The starting design is a helical minibinder of 71 residues, modelled with its first two helices and the following loop against a DUF2255 family protein from Microbacteriaceae.

Target sequence: MASTFSDDELRTIGDEDEVVLTARRADGSLGPSATIWIVRVGDEVFVRSAYGSGNRWFARALRAGAGHVTIGAVSRDTVFEDASAGTAHPADAAAVDAAYHAKYDGHYPKQYVDPVVDAASHSATLRVLPA

Starting binder: SDKEELEAEYELILEAVRKALKELGGKVSKEEIIPFIRFVFRNQFSDDPELKEEYKKLYERMKREVLEDLR

Modelled complex:
């Protein structure tokens, strides 16, 4: 568990709006992708499911624990950890909220950002690590 | 089944979208709502080629249901 994203990768993650995130299937192949937002907090990287944990990409990523991300020029195999509020290794929800606001408020109206900085999204948060 | 799970996901997301738009106030134009629904579909539903036609139908359905609420 020593792998971290490089400084250059973290810069790209901070700059690019969207990640193409894919969970790995039980047979090791990549499943369907989701194109979602992504943020960094220092050296840590997070994604959230807007509107809670009931969607299929989040459920697949959480169940698989492994997958792949593409963010601009960055392409990495990844580990996904549950970072939701109330779990064993939760994210600092306020810090992640602040990262979403800092990255997206200037480009997107309020209705786009609110669902990734609310209680439902705090309960649907993944930490993304390089494999 | 995948279709049953997708329908359940749709209903949860539709309800959440309705709530979010109501919190913005009553007079949200069609020009503002449609791009938002397209964004929601892109970000909430996986790009699964086997379900491509189902996604299109659900997208058109959500546009109708949300716009009817605002009218």
């Amino acid at each position: 568990m020593a792998s971290t994203f490089s400084d250059d990768e973290l810069r790209t993650i901070g700059d690019e709006d969207e990640v193409v995130l894919t969970a790995r299937r039980a047979d090791g192949s990549l499943g369907p992708s989701a194109t979602i937002w992504i943020v960094r907090v220092g050296d840590e990287v997070f994604v959230r499911s807007a509107y809670g944990s009931g969607n299929r990409w989040f459920a697949r990523a959480l169940r698989a624990g492994a997958g792949h991300v593409t963010i601009g020029a960055v392409s990495r195999d990844t580990v996904f950890e549950d970072a939701s509020a109330g779990t064993a290794h939760p994210a600092d929800a306020a810090a992640v909220d602040a990262a979403y606001h800092a990255k997206y408020d200037g480009h997107y109206p309020k209705q786009y950002v609110d669902p990734v900085v609310d209680a439902a999204s705090h309960s649907a948060t993944l930490r993304v690590l390089p494999a | 089944s995948d279709k049953e799970e997708l329908e359940a996901e749709y209903e949860l997301i539709l309800e959440a979208v309705r709530k979010a738009l109501k919190e913005l106030g009553g007079k949200v134009s069609k020009e503002e709502i449609i791009p938002f629904i397209r964004f929601v579909f892109r970000n909430q539903f996986s790009d699964d080629p086997e379900l491509k036609e189902e996604y299109k139908k659900l997208y058109e359905r959500m546009k109708r249901e949300v716009l009817e609420d605002l009218r």

The binder's first helix lies along target Y51, N55 and R56. Its second reaches from target Q111 and Y112 past W37 to T35, and the loop runs beside target P32, S33 and R60. Every structure and verdict here comes from computation, with no affinity measured. Each candidate carries mutations in the binder and is compared with the parent, the best design so far.

Is F36L predicted to be neutral for binding? No, it is strongly detrimental. F36 rests against target Q111 and Y112, and its backbone hydrogen-bonds to Y112. With leucine, the binder cannot be placed reliably, which suggests that this patch needs the broad aromatic ring.

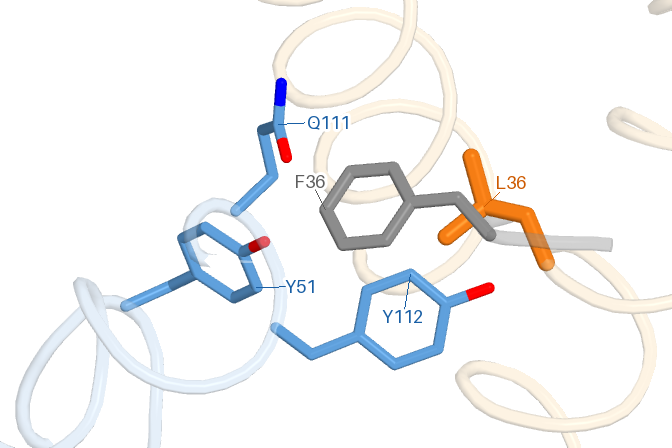
F36L beside target Y51, Q111 and Y112, with the old side chain gray, the new one orange and target residues blue. Throughout, dashed lines are the polar contacts of just the one model drawn; the text counts only contacts that most of the models share.

In the model, does D2W+R42I+Q44K tighten or loosen the complex? It loosens it greatly, leaving no dependable pose. The mutations remove salt bridges from D2 to target R56 and from R42 to target E18, and replace the amide that hydrogen-bonds to target N55. Any of these could be responsible.

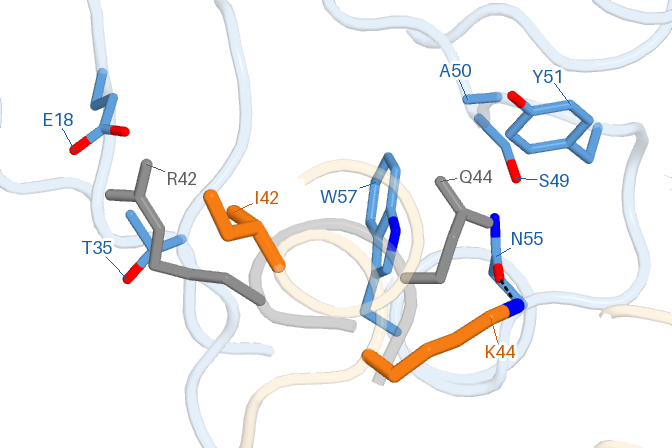
Q44K and R42I near target E18, Y51 and N55.

Tighter or looser predicted binding after D2V+D47N? Neither, really, so the parent stays. Valine gives up the salt bridge to target R56, while N47 keeps the backbone hydrogen bond with target S33 and adds bonds to S33 and T35. Loss and gain may cancel, or both may be minor.

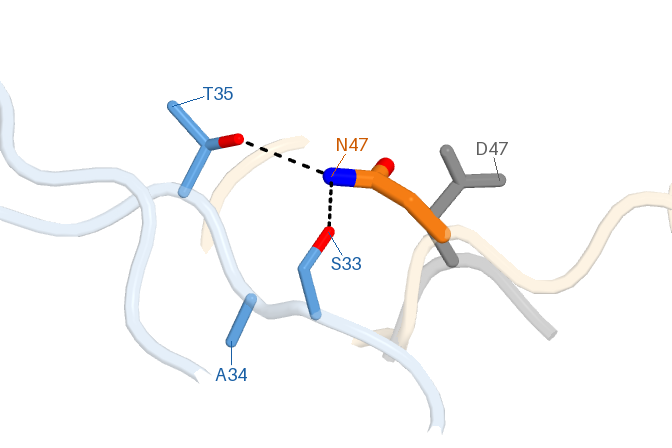
D47N beside target S33, A34 and T35.

Does F39N+N43L+D47E leave predicted binding unchanged? No, it does severe harm, and the pose becomes uncertain. Asparagine cannot match the ring of F39 against target W37 and Y112, and leucine's side chain cannot hydrogen-bond to the backbone of target T35. Both are plausible causes, though D47E may contribute.

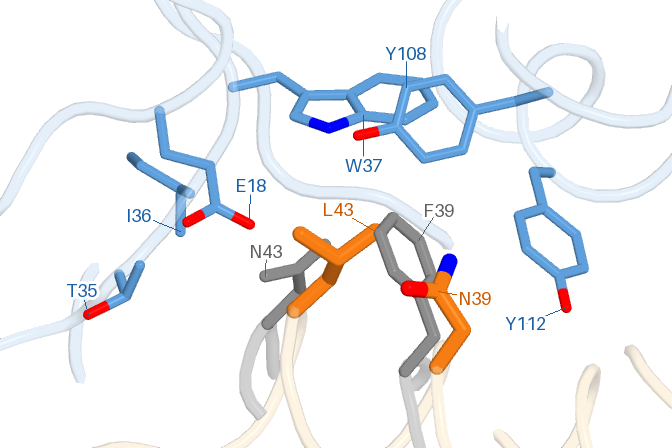
N43L and F39N near target T35, W37 and Y112.

Does D47N+D48E tighten or loosen the modelled complex? It tightens it, and this candidate becomes the parent. N47 preserves the backbone bond with target S33. E48 still touches target P32 and now forms salt bridges with target R56 and R60, a natural pairing for a carboxylate.

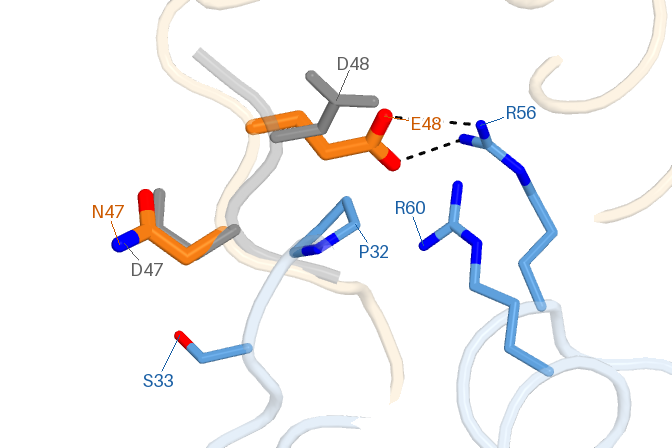
D48E and D47N beside target P32, S33, R56 and R60.

Should we expect tighter or looser binding after E32Y+E48K? Far looser, with no trustworthy placement. Binder E32 only grazes target Q111, whereas E48 engages target R56 and R60. Lysine probably repels those arginines, although the tyrosine's effect is not separated out.

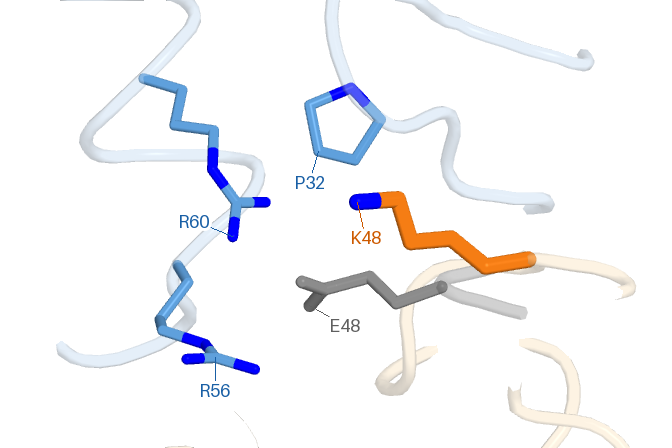
E48K near target P32, R56 and R60.

Is E48D a neutral change in the prediction? Yes, and the parent keeps E48. Aspartate maintains both salt bridges and the contact with target P32. With N47 present, either acid serves, so the earlier gain cannot simply be credited to glutamate's longer reach.

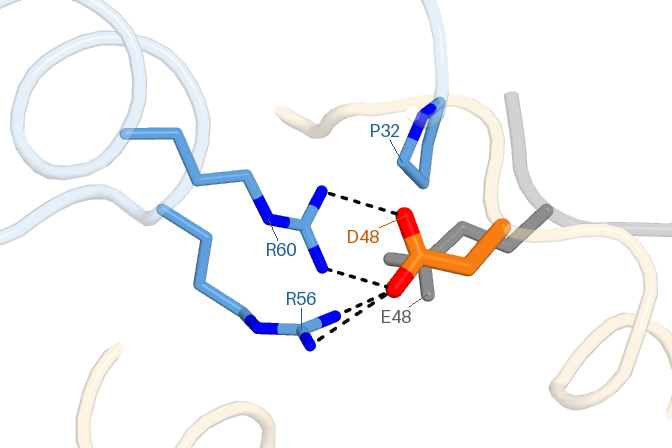
E48D beside target P32, R56 and R60.

Does L12A+L21Q+F36E firm up or loosen the computed complex? It loosens it so much that no clear pose emerges. The two leucines only brush target G54 and Q111, though they may support the binder's fold. Swapping the ring at 36 for a charge is the likeliest cause, given F36L.

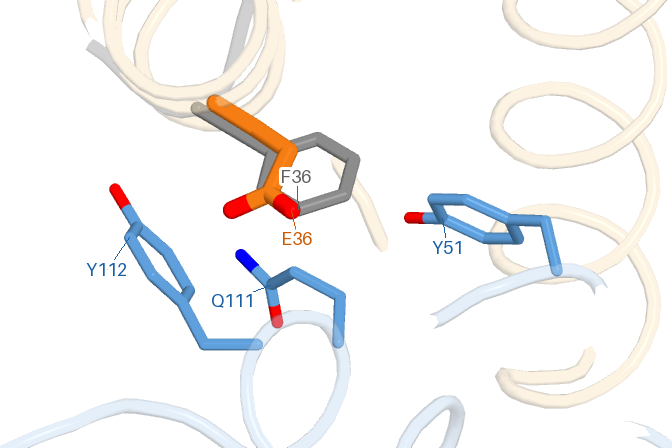
F36E, overlaid on the parent's pose, near target Y51, Q111 and Y112.

Tighter or looser in the model after N43S+E48N? Much looser. The shorter serine loses the hydrogen bond to the backbone of target T35, and uncharged N48 loses both salt bridges. Elsewhere, binder E9 releases the backbone of target R56 and binder Q44 leaves target A50, so the disruption appears to spread.

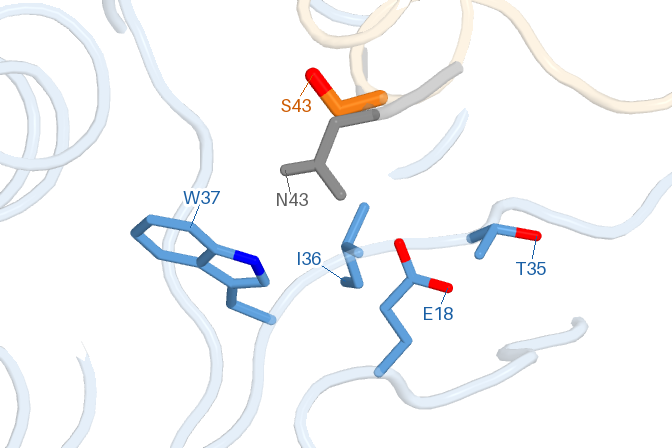
N43S near target E18, T35, I36 and W37.

Is A16L neutral as far as predicted binding goes? No, it is detrimental. Both alanine and leucine lie against target Y51, so the contacts alone do not explain the decline. The larger side chain may crowd the tyrosine.

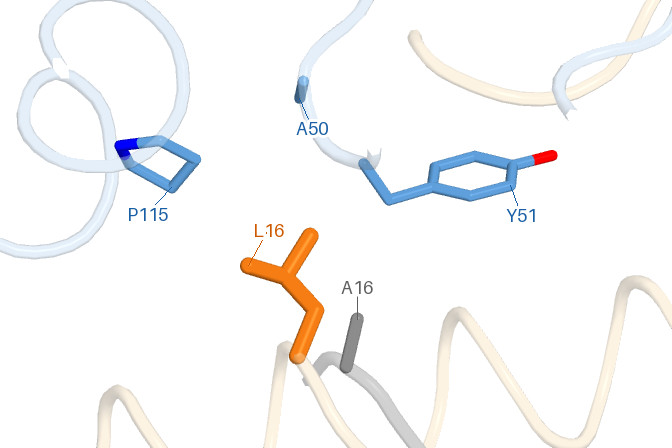
A16L beside target A50, Y51 and P115.

In the calculation, does V17E+V28N tighten or loosen the complex? It loosens it sharply, and the binder finds no settled position. V17 sits against target Y51 and V28 against target Q111. Polar replacements presumably fit these contacts poorly, but their separate effects are unknown.

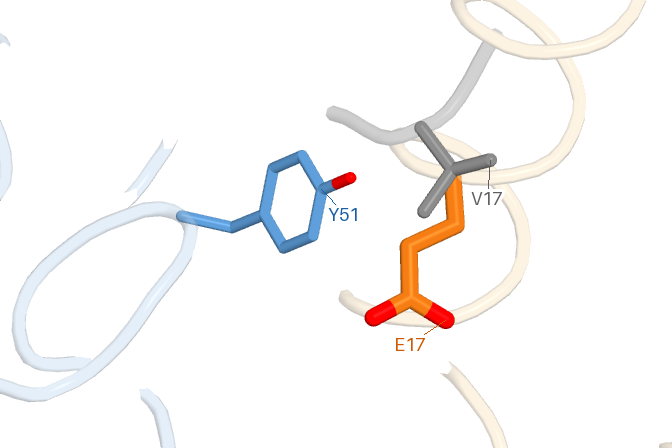
V17E beside target Y51.

Is binding predicted to be tighter or looser after F36Y+E48Q+L51M? Far looser. Y36 retains the phenylalanine's contacts and adds a hydrogen bond to target Y51, while binder M51 loses a faint contact with target R56. Q48 still touches target P32 but forms neither salt bridge, making the missing charge the leading suspect.

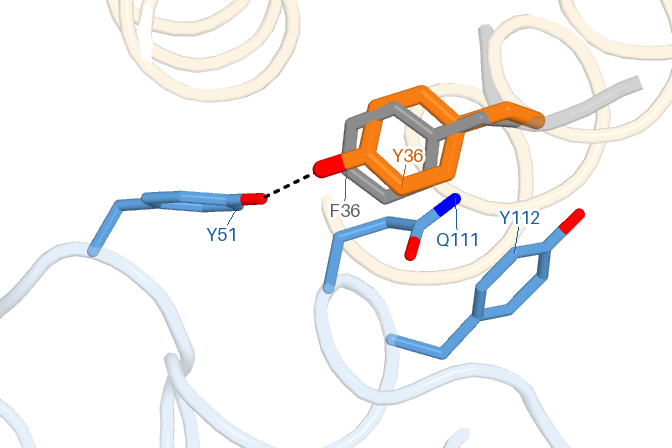
F36Y beside target Y51, Q111 and Y112.

Does L6F count as neutral for modelled binding? No, it is unfavorable. Either side chain only skims target R56. Binder I13 even gains a contact with target Y51, and binder N43 a hydrogen bond to target E18, so the contacts leave this result unexplained.

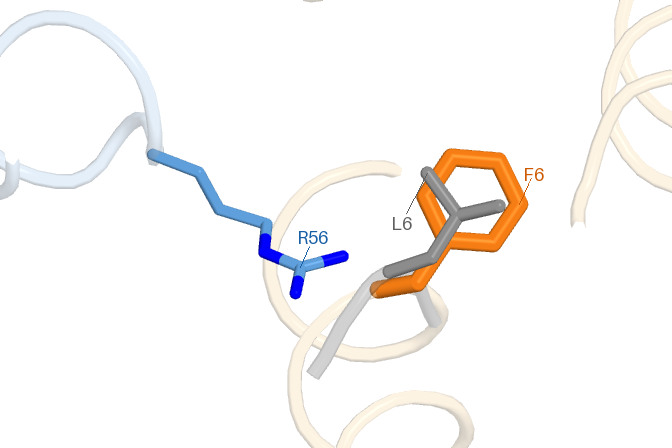
L6F near target R56.

Does L12Q+E48Q+L51A tighten or loosen the predicted complex? It loosens it greatly. Q12 makes only light contact with target Y51 and G54, and binder A51 no longer reaches target R56. Q48 again lacks the salt bridges, a recurring loss that points to the charge, although positions 12 and 51 also change.

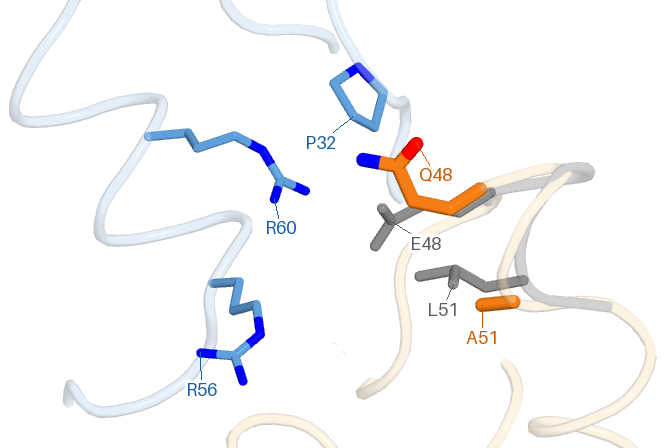
E48Q and L51A near target P32, R56 and R60.

Tighter or looser computed binding after E9N+Y55M? Looser. E9 lies against target N55 and R56 and hydrogen-bonds to the R56 backbone, whereas the shorter asparagine only brushes that region. Binder M55 also drops a slight contact with target R56. Both mutations may weaken the hold on this arginine.

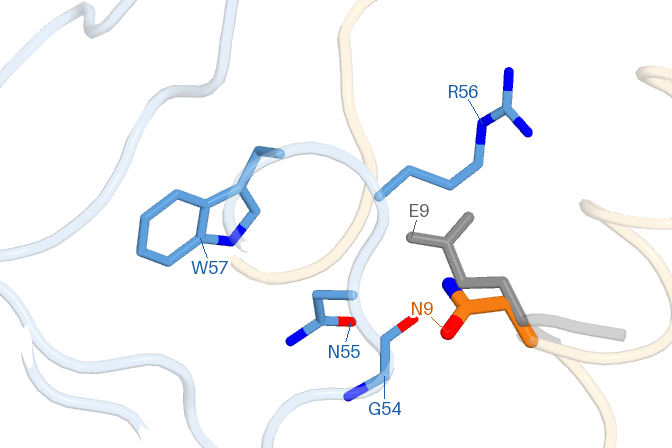
E9N near target G54, N55, R56 and W57.

Is A16G+S29T+Q44N expected to be neutral for binding? No, it is beneficial, and becomes the parent. N44 leaves target A50 but keeps its contact with target Y51 and hydrogen bond to target N55. G16 has little contact with Y51, while binder I13 now meets that ring and binder L12 meets target G54. Position 29 stays clear of the target. Smaller side chains may let the first helix settle closer, consistent with A16L, but no mutation is tested alone.

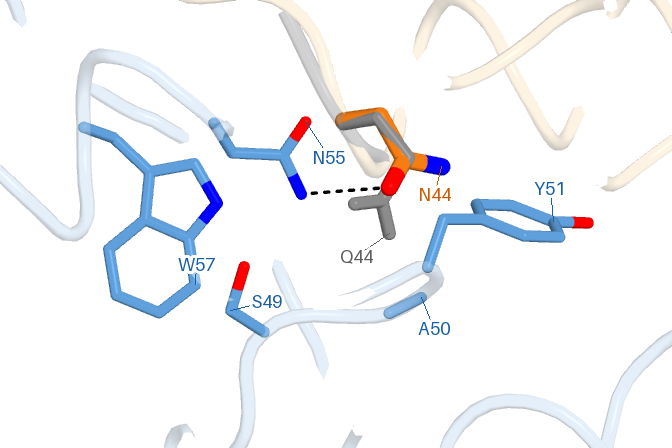
Q44N beside target A50, Y51, N55 and W57.

In the model, does R42K tighten or loosen the complex? It tightens it, and is carried forward. Lysine keeps the salt bridge with target E18. Elsewhere, binder L6 gains a contact and E9 a salt bridge with target R56, while binder V28 nestles against target Q111. Binder D2 and E5 lose their bridges to R56, and L12 leaves target G54. The benefit may come from this resettling.

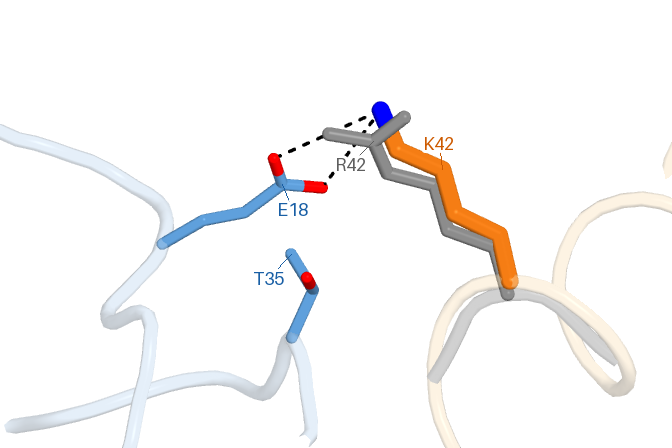
R42K beside target E18 and T35.

The best design overall carries A16G+S29T+R42K+Q44N+D47N+D48E. Its interface is confidently modelled, and its predicted binding is far better than the starting design's.

Final binder: SDKEELEAEYELILEGVRKALKELGGKVTKEEIIPFIRFVFKNNFSNEPELKEEYKKLYERMKREVLEDLR

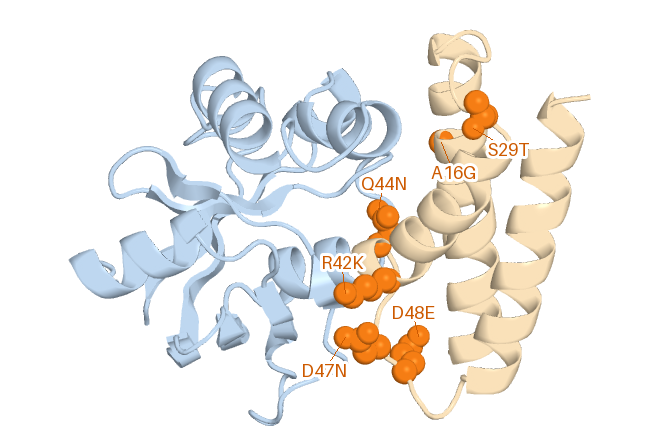
The final complex, with the target pale blue, the binder pale orange and side chains that differ from the start as orange spheres.

What does this target want from a binder? The predictions favor aromatic rings at binder positions 36 and 39, against target Q111, Y112 and W37, and an acid at 48 facing target R56 and R60. They also favor glutamate at 9 for target R56, lysine over arginine at 42 for target E18, and asparagines at 43 and 47 to hydrogen-bond with target T35 and S33. Around target Y51, the favored arrangement is nonpolar residues at 13 and 17, a very small one at 16 and an amide at 44. Many of these preferences rest on combined mutations and remain tentative.

The models argue against losing the ring at 36, neutralizing or reversing the charge at 48, adding bulk at 6 or 16, and making 17 and 28 polar together.